# Side-chain swaps in a minibinder against a phage structural protein

The target is a phage structural protein from Bacillaceae, possibly a single domain of it.

Target sequence: MGVRVYDLADVISRIDGNVITGYADGTAIEVQKLEDNFTSKATADGGTVVSENNDNRGLITLTLDQTSPSIAVLNRLANSKRMYPARVIDTSSRKQKAGGSKARVRKPADASWGRESGDQTFEIEVFDFKME

Starting minibinder: SYNDFSKAELRVMIAETEAKIDKLKVQMKKLKADPDPQKHNKEMARIFNRAYDLFDELSKMRKALAQ

Every structure and outcome described here is computed, and none is measured.

## F55K

The calculation strongly disfavors F55K. In the starting design, F55 on the binder's second helix lies against target I89, D90, T91 and the K95–K97 stretch. With lysine there, the complex cannot be placed reliably. A likely reason is that a broad nonpolar ring gives way to a positive charge beside the target's own lysines.

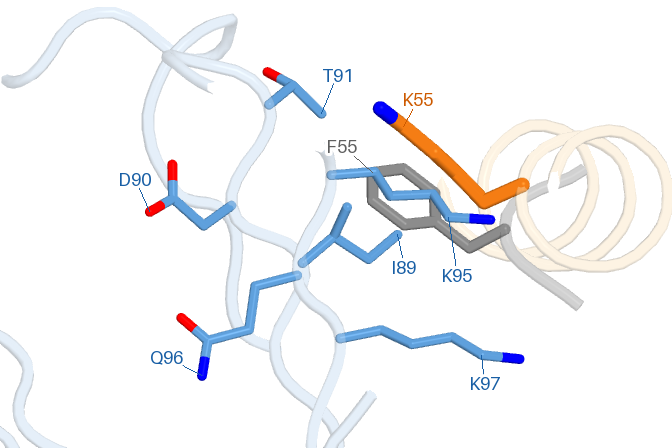
F55K, with the old side chain in gray, the new one in orange, and target I89, D90, T91 and K95–K97 in blue. In every panel, a dashed line is a polar contact in that particular model; some don't hold up in repeat predictions, and the text doesn't count them.

## F55Q

F55Q is disfavored. Glutamine hydrogen-bonds to the target backbone at D90, K95 and Q96 and still leans on K95, but gives up the ring's contacts with I89, T91 and K97. Binder R62 also loses its hydrogen bond to the target's K95 backbone. The new polar bonds apparently do not repay the lost nonpolar surface.

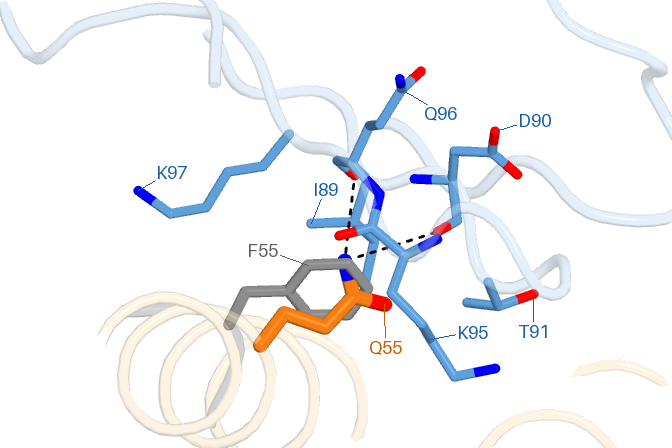
F55Q with target I89, D90, T91 and K95–K97.

## D22E and A45K

The calculation disfavors D22E with A45K. On the binder's first helix, D22 forms a salt bridge with target K95, while the longer glutamate finds no lasting partner. On the second helix, A45 rests against target R14, and its lysine replacement touches G17 instead. Either the broken bridge or a positive charge near R14 could be responsible.

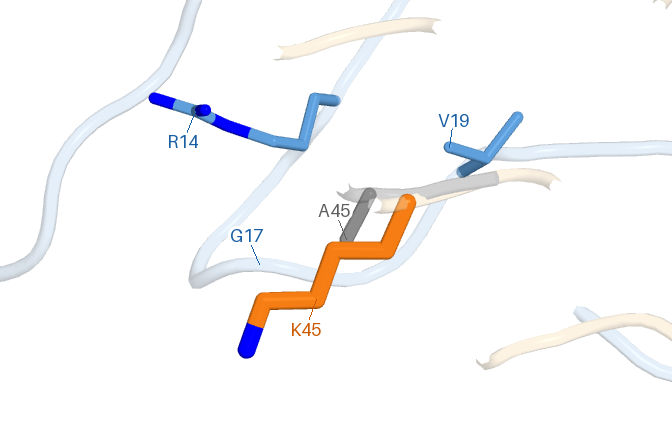
A45K with target R14, G17 and V19.

## K25P and L58G

Together, K25P and L58G are disfavored. Binder K25 pairs with target D10 and touches T91, and proline keeps only the T91 contact. Binder L58 rests on target K95, which glycine no longer reaches. Both new residues also tend to destabilize helices, so the cost may lie partly in the binder's fold.

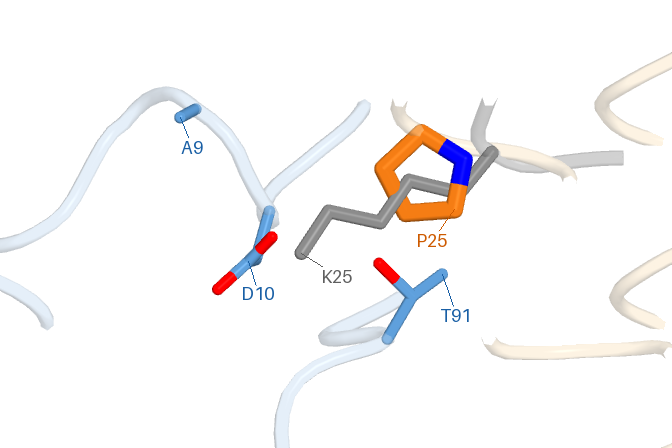
K25P with target A9, D10 and T91.

## M28W and Y52D

The mutant carrying M28W and Y52D is disfavored by the calculation. Tryptophan at binder position 28 touches target I12 and V19, just as methionine does. Aspartate at 52 makes a salt bridge with target K97 but abandons the tyrosine's contacts with R87 and I89. That lost coverage is a plausible cause, though binder N41 and M44 also lose touch with target V19.

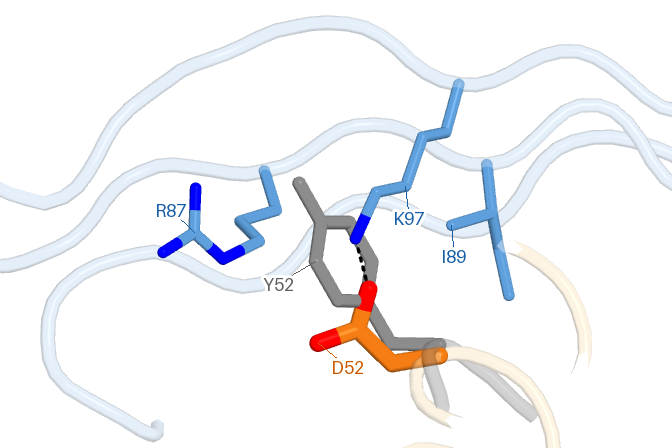
Y52D with target R87, I89 and K97.

## M28H and F48W

M28H with F48W is also disfavored. The more polar histidine keeps target I12 but loses V19. Binder F48 spreads over target I12, S13, R14, R87 and I89; tryptophan retains all but S13 and adds a hydrogen bond to the I12 backbone. These changes are modest and do not reveal which swap carries the cost.

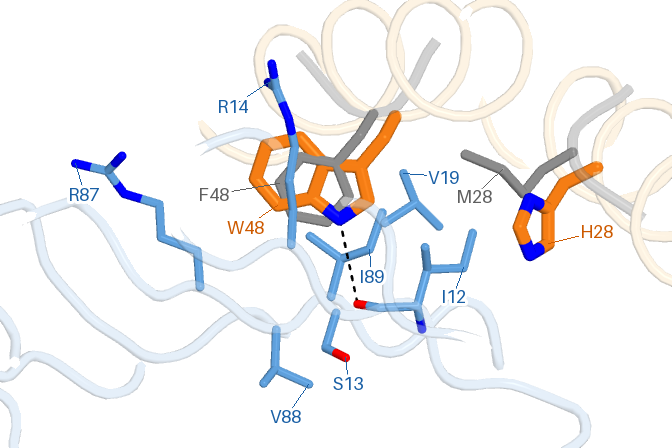
F48W and M28H with target I12, S13, R14, V19 and R87–I89.

## F48E and F55R

The calculation comes down heavily against F48E with F55R, and yields no dependable arrangement of the complex. Both original phenylalanines cover target I89, from opposite sides of the binding surface. Replacing them with charged residues probably removes much of the interface's nonpolar core.

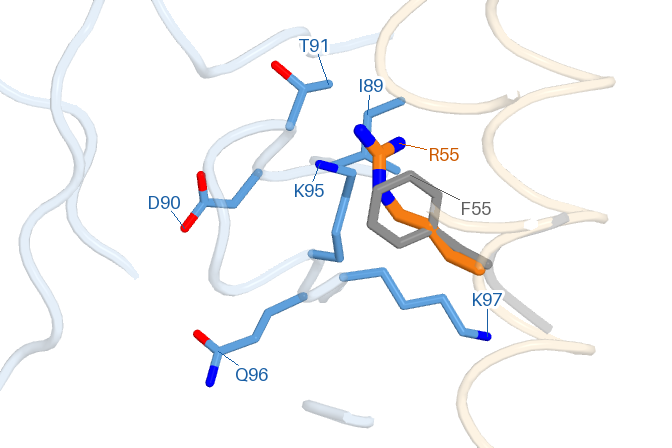
F55R, laid onto the earlier design's pose, with target I89, D90, T91 and K95–K97.

## F48Y and F55E

F48Y with F55E is disfavored. Tyrosine preserves the contacts of binder F48 and adds a hydrogen bond to the target's R87 backbone. Glutamate at 55 forms a salt bridge with target K95 but leaves I89, D90, T91 and Q96. Meanwhile, binder E18, I21 and D22 all lose K95. Position 55 is the likelier culprit, since its new bridge comes at the expense of existing contacts.

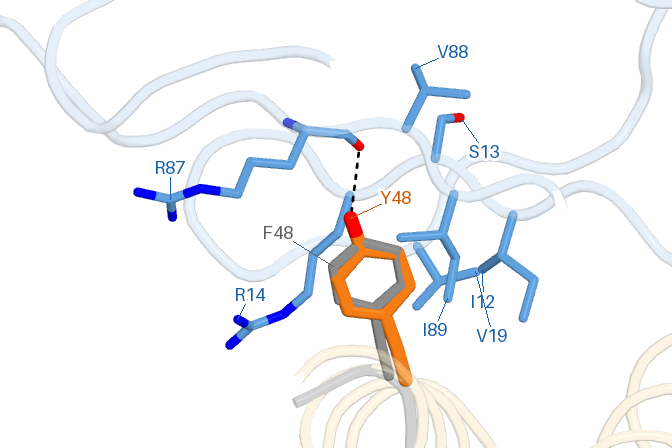
F48Y with target I12, S13, R14, V19 and R87–I89.

## I21E

On its own, I21E is strongly disfavored. The binder's isoleucine lies along target K95, and glutamate keeps that contact while adding a salt bridge. However, binder D22 loses its own bridge to K95, and E18 loses touch with it. A further acid may simply compete for the same lysine while removing nonpolar support between the binder's helices. The contacts alone do not explain so large a drop.

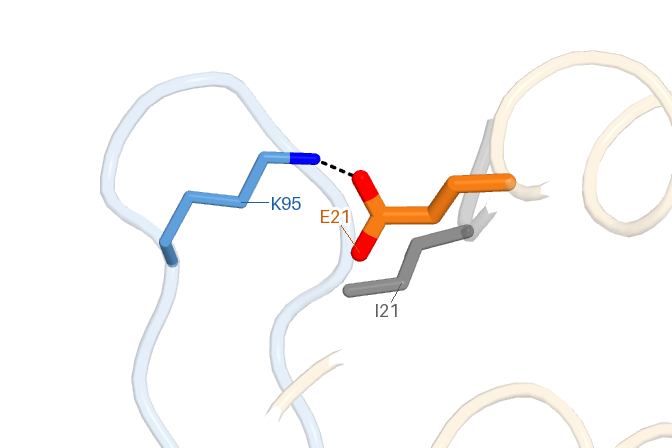
I21E with target K95.

## K25L and F55L

The calculation is about neutral on K25L with F55L. Leucine at 25 keeps target T91 but gives up the D10 salt bridge. Leucine at 55 covers less than phenylalanine, yet still reaches target I89, K95 and K97. This suggests that nonpolar character matters more than aromaticity at 55, although the swaps could be offsetting each other. The starting sequence remains the best design so far.

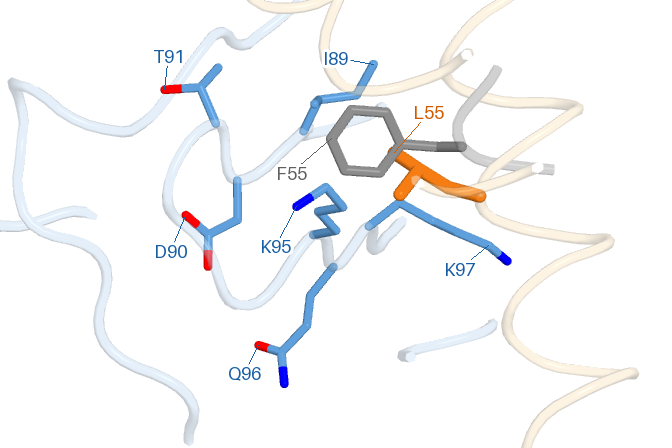
F55L with target I89, D90, T91 and K95–K97.

## A45D and Y52W

A45D with Y52W is favored by the calculation. Aspartate keeps the alanine's contact with target R14 and adds a salt bridge to it. Tryptophan retains the tyrosine's contacts with target R87, I89 and K97 and extends to A98. Charge pairing and a wider ring may both help, outweighing lost contacts at binder Q38 and N41. Both swaps are carried forward in the best design so far.

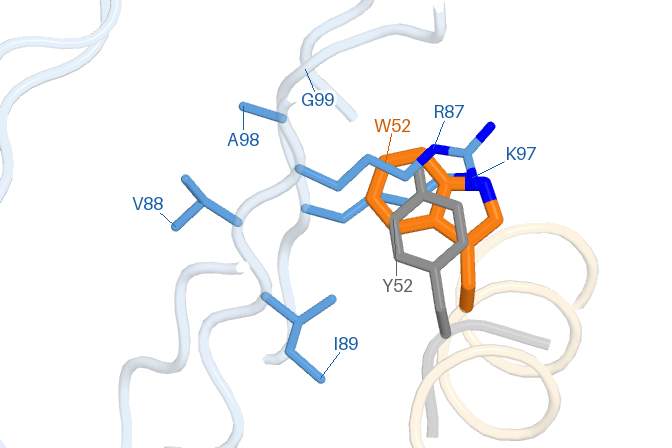
Y52W with target R87–I89 and K97–G99.

## A51K and D56N

The calculation strongly disfavors A51K with D56N, and no trustworthy binding geometry emerges. Binder A51 only grazes target I89, so a long, charged lysine may crowd that nonpolar patch. Asparagine at 56 removes the charge that pairs with target K97. The two effects cannot be separated here.

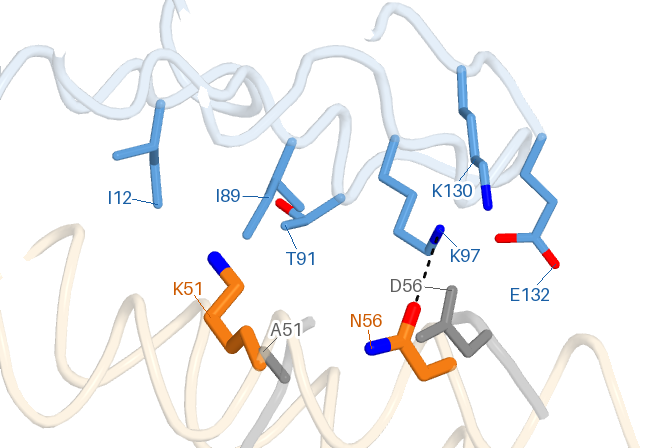
D56N and A51K with target I12, I89, T91, K97, K130 and E132.

## K29Y and M44F

K29Y with M44F is neither favored nor disfavored. Tyrosine trades binder K29's salt bridge with target D10 for a hydrogen bond to the A9 backbone and contact with I12. Phenylalanine keeps M44's contact with target V19 and adds I12 and R14. Elsewhere, binder K32 loses its hydrogen bond to the target's V11 backbone. Gains and losses seem to cancel, and neither swap is kept.

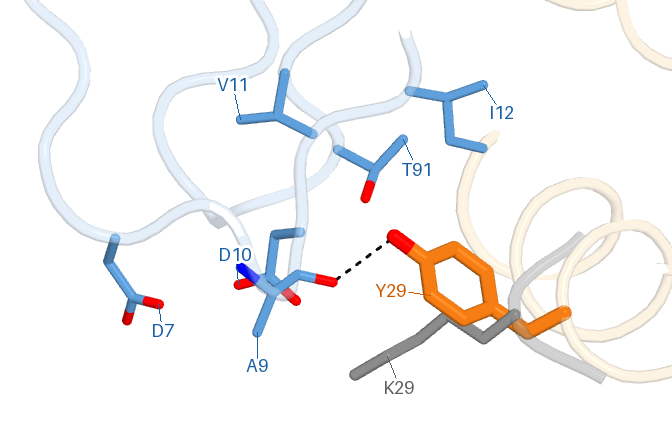
K29Y with target D7, A9–I12 and T91.

## I21M and M28K

I21M with M28K is heavily disfavored, leaving the binder's placement uncertain. In the best design so far, I21 rests on target K95, and M28 on target I12 and I89. Putting a charge against those isoleucines looks costly. Still, the earlier swap at 21 fares badly on its own, so methionine there may share the blame.

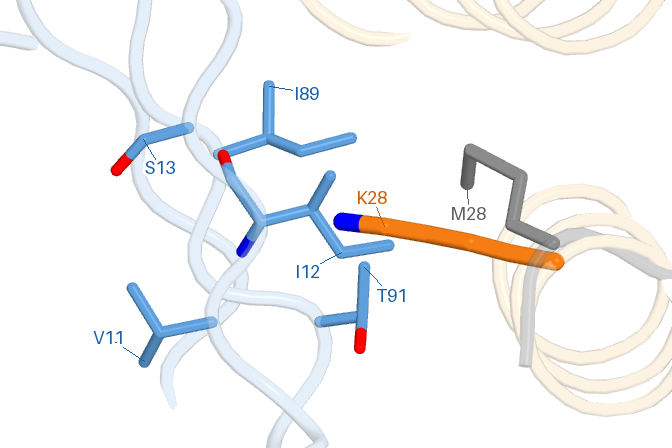
M28K, laid onto the earlier design's pose, with target V11–S13, I89 and T91.

## K25Y and F48E

The calculation weighs strongly against K25Y with F48E. Tyrosine at 25 gives up target D10 and lies against I89, T91 and K95. Glutamate at 48 forms salt bridges with target R14 and R87 but loses I12. Binder E18 and I21 also lose target K95, and M44 loses V19. Although arginines flank position 48, the isoleucines beneath it appear better served by a ring.

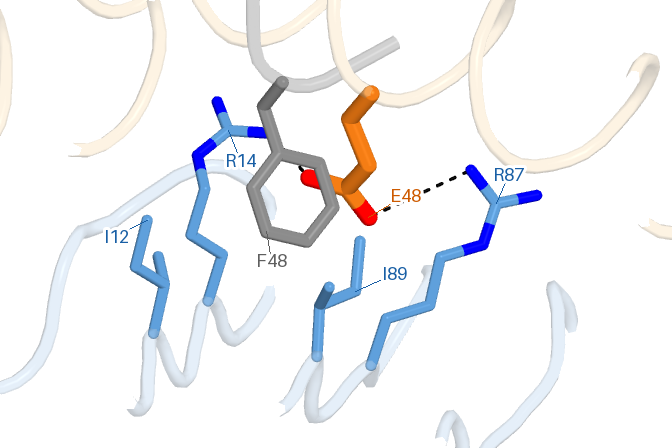
F48E with target I12, R14, R87 and I89.

## K32M

The calculation favors K32M. The binder's lysine hydrogen-bonds to the target's V11 backbone, whereas methionine settles against V19 and T21. Nearby contacts rearrange: binder M28 moves from target I89 to V19, and binder K29 exchanges its D10 salt bridge for a hydrogen bond to the L8 backbone. The gain belongs to this single swap, and probably reflects better nonpolar coverage around target V19. M32 is carried forward.

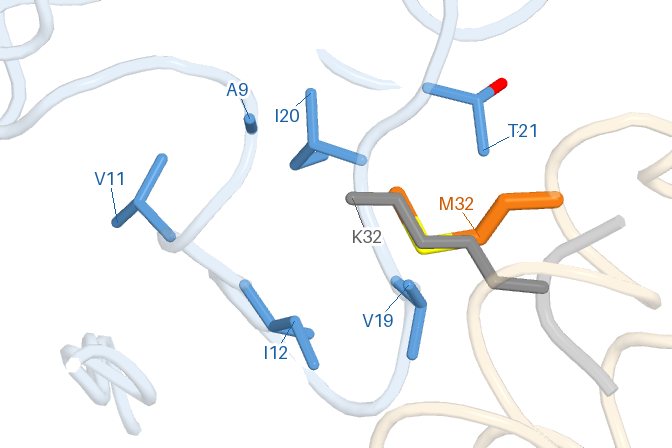
K32M with target A9, V11, I12 and V19–T21.

## E18R and D56T

E18R with D56T is favored. Binder E18 touches target K95; arginine keeps that contact and also reaches S93, hydrogen-bonding to its backbone, despite bringing a like charge near K95. Threonine at 56 gives up the salt bridge with target K97 and only brushes it, so that bridge is dispensable here. The added hold on the S93 loop may explain the gain, but neither swap is tested alone. Both are kept.

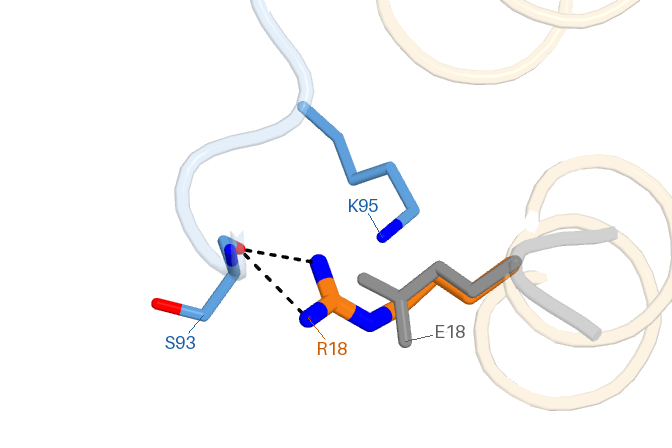
E18R with target S93 and K95.

## N49Q and S59M

The calculation also favors N49Q with S59M. In the best design so far, N49 scarcely reaches target R14, while the longer glutamine hydrogen-bonds to it. Methionine replaces binder S59's hydrogen bond to target E132 with broader contact across Q96, K97 and E132. Extra reach plausibly helps at both positions, and both swaps are carried forward.

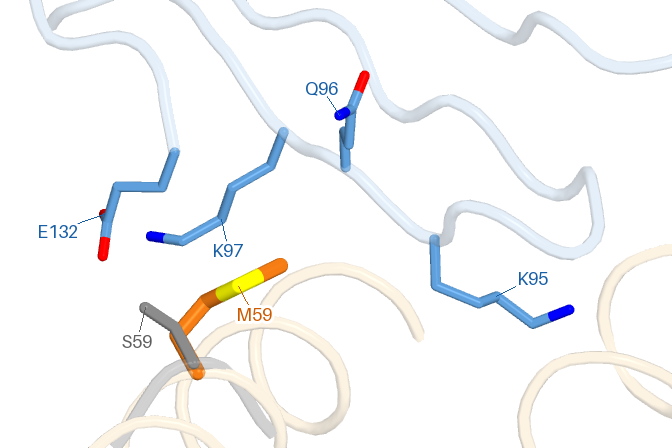
S59M with target K95–K97 and E132.

## F48Y and F55E

Applied to the updated binder, F48Y with F55E is strongly disfavored, and this time the complex has no reliable predicted arrangement. Before the swaps, F48 still spans target I12 to I89, and F55 covers I89–T91 and K95–K97. The gains made elsewhere do not rescue this pair. Loss of the nonpolar side chain at 55 is again the likelier cause, though why the penalty grows is unclear.

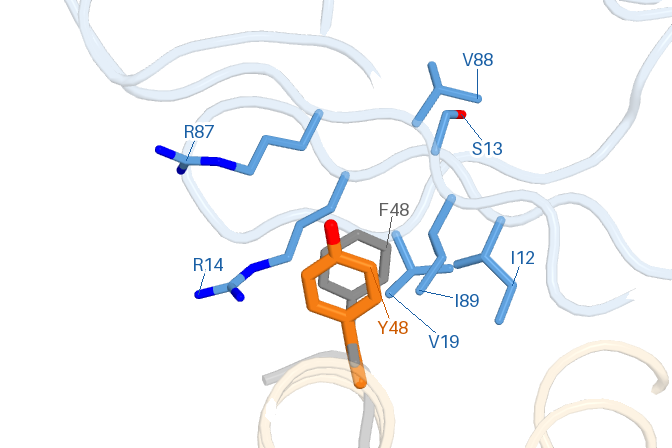
F48Y with target I12, S13, R14, V19 and R87–I89.

## The resulting design

The best design overall carries E18R, K32M, A45D, N49Q, Y52W, D56T and S59M. The calculation favors it over the start by a wide margin and models its interface with confidence.

Final sequence: SYNDFSKAELRVMIAETRAKIDKLKVQMKKLMADPDPQKHNKEMDRIFQRAWDLFTELMKMRKALAQ

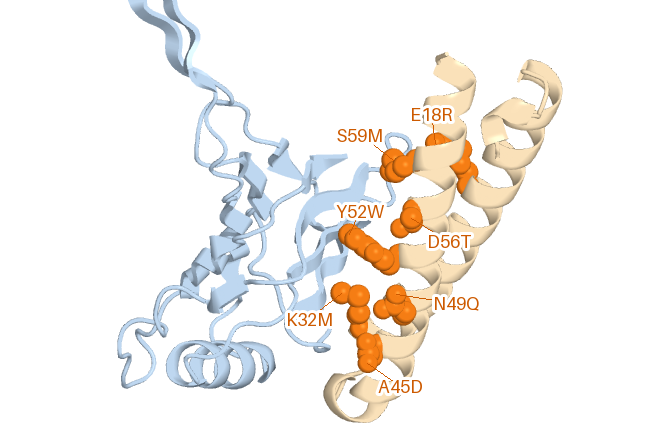
The whole final complex, with the target in pale blue, the binder in pale orange and the side chains that differ from the start as orange spheres.

## What this target wants from a binder

The predictions favor a nonpolar core on the binder's second helix, with F48, W52 and F55 covering target I89 and its neighbors I12, R87, K95 and K97. Position 48 does best with phenylalanine among the residues tried, and 52 suits a large aromatic. Position 55 appears to need a bulky nonpolar side chain, with leucine tolerated in one paired mutant. Alanine is the safer choice at 51.

On the first helix, the predictions favor methionines at 28 and 32, covering target I12, V19 and T21. They also favor keeping I21 against target K95, with D22 as that lysine's charged partner.

Around the edges, the favored designs place D45 and Q49 at target R14, R18 at the S93 loop, and M59 across Q96, K97 and E132, with T56 hydrogen-bonding to K97 in the final model. These residues arrive in paired swaps, so their individual contributions remain uncertain.

The predictions argue against charged residues at binder positions 21, 48, 52 and 55, and probably at 28 and 51, and against proline or glycine within the helices. This target offers many lysines and arginines, but a new salt bridge is predicted to be a poor trade when it displaces a well-seated nonpolar side chain.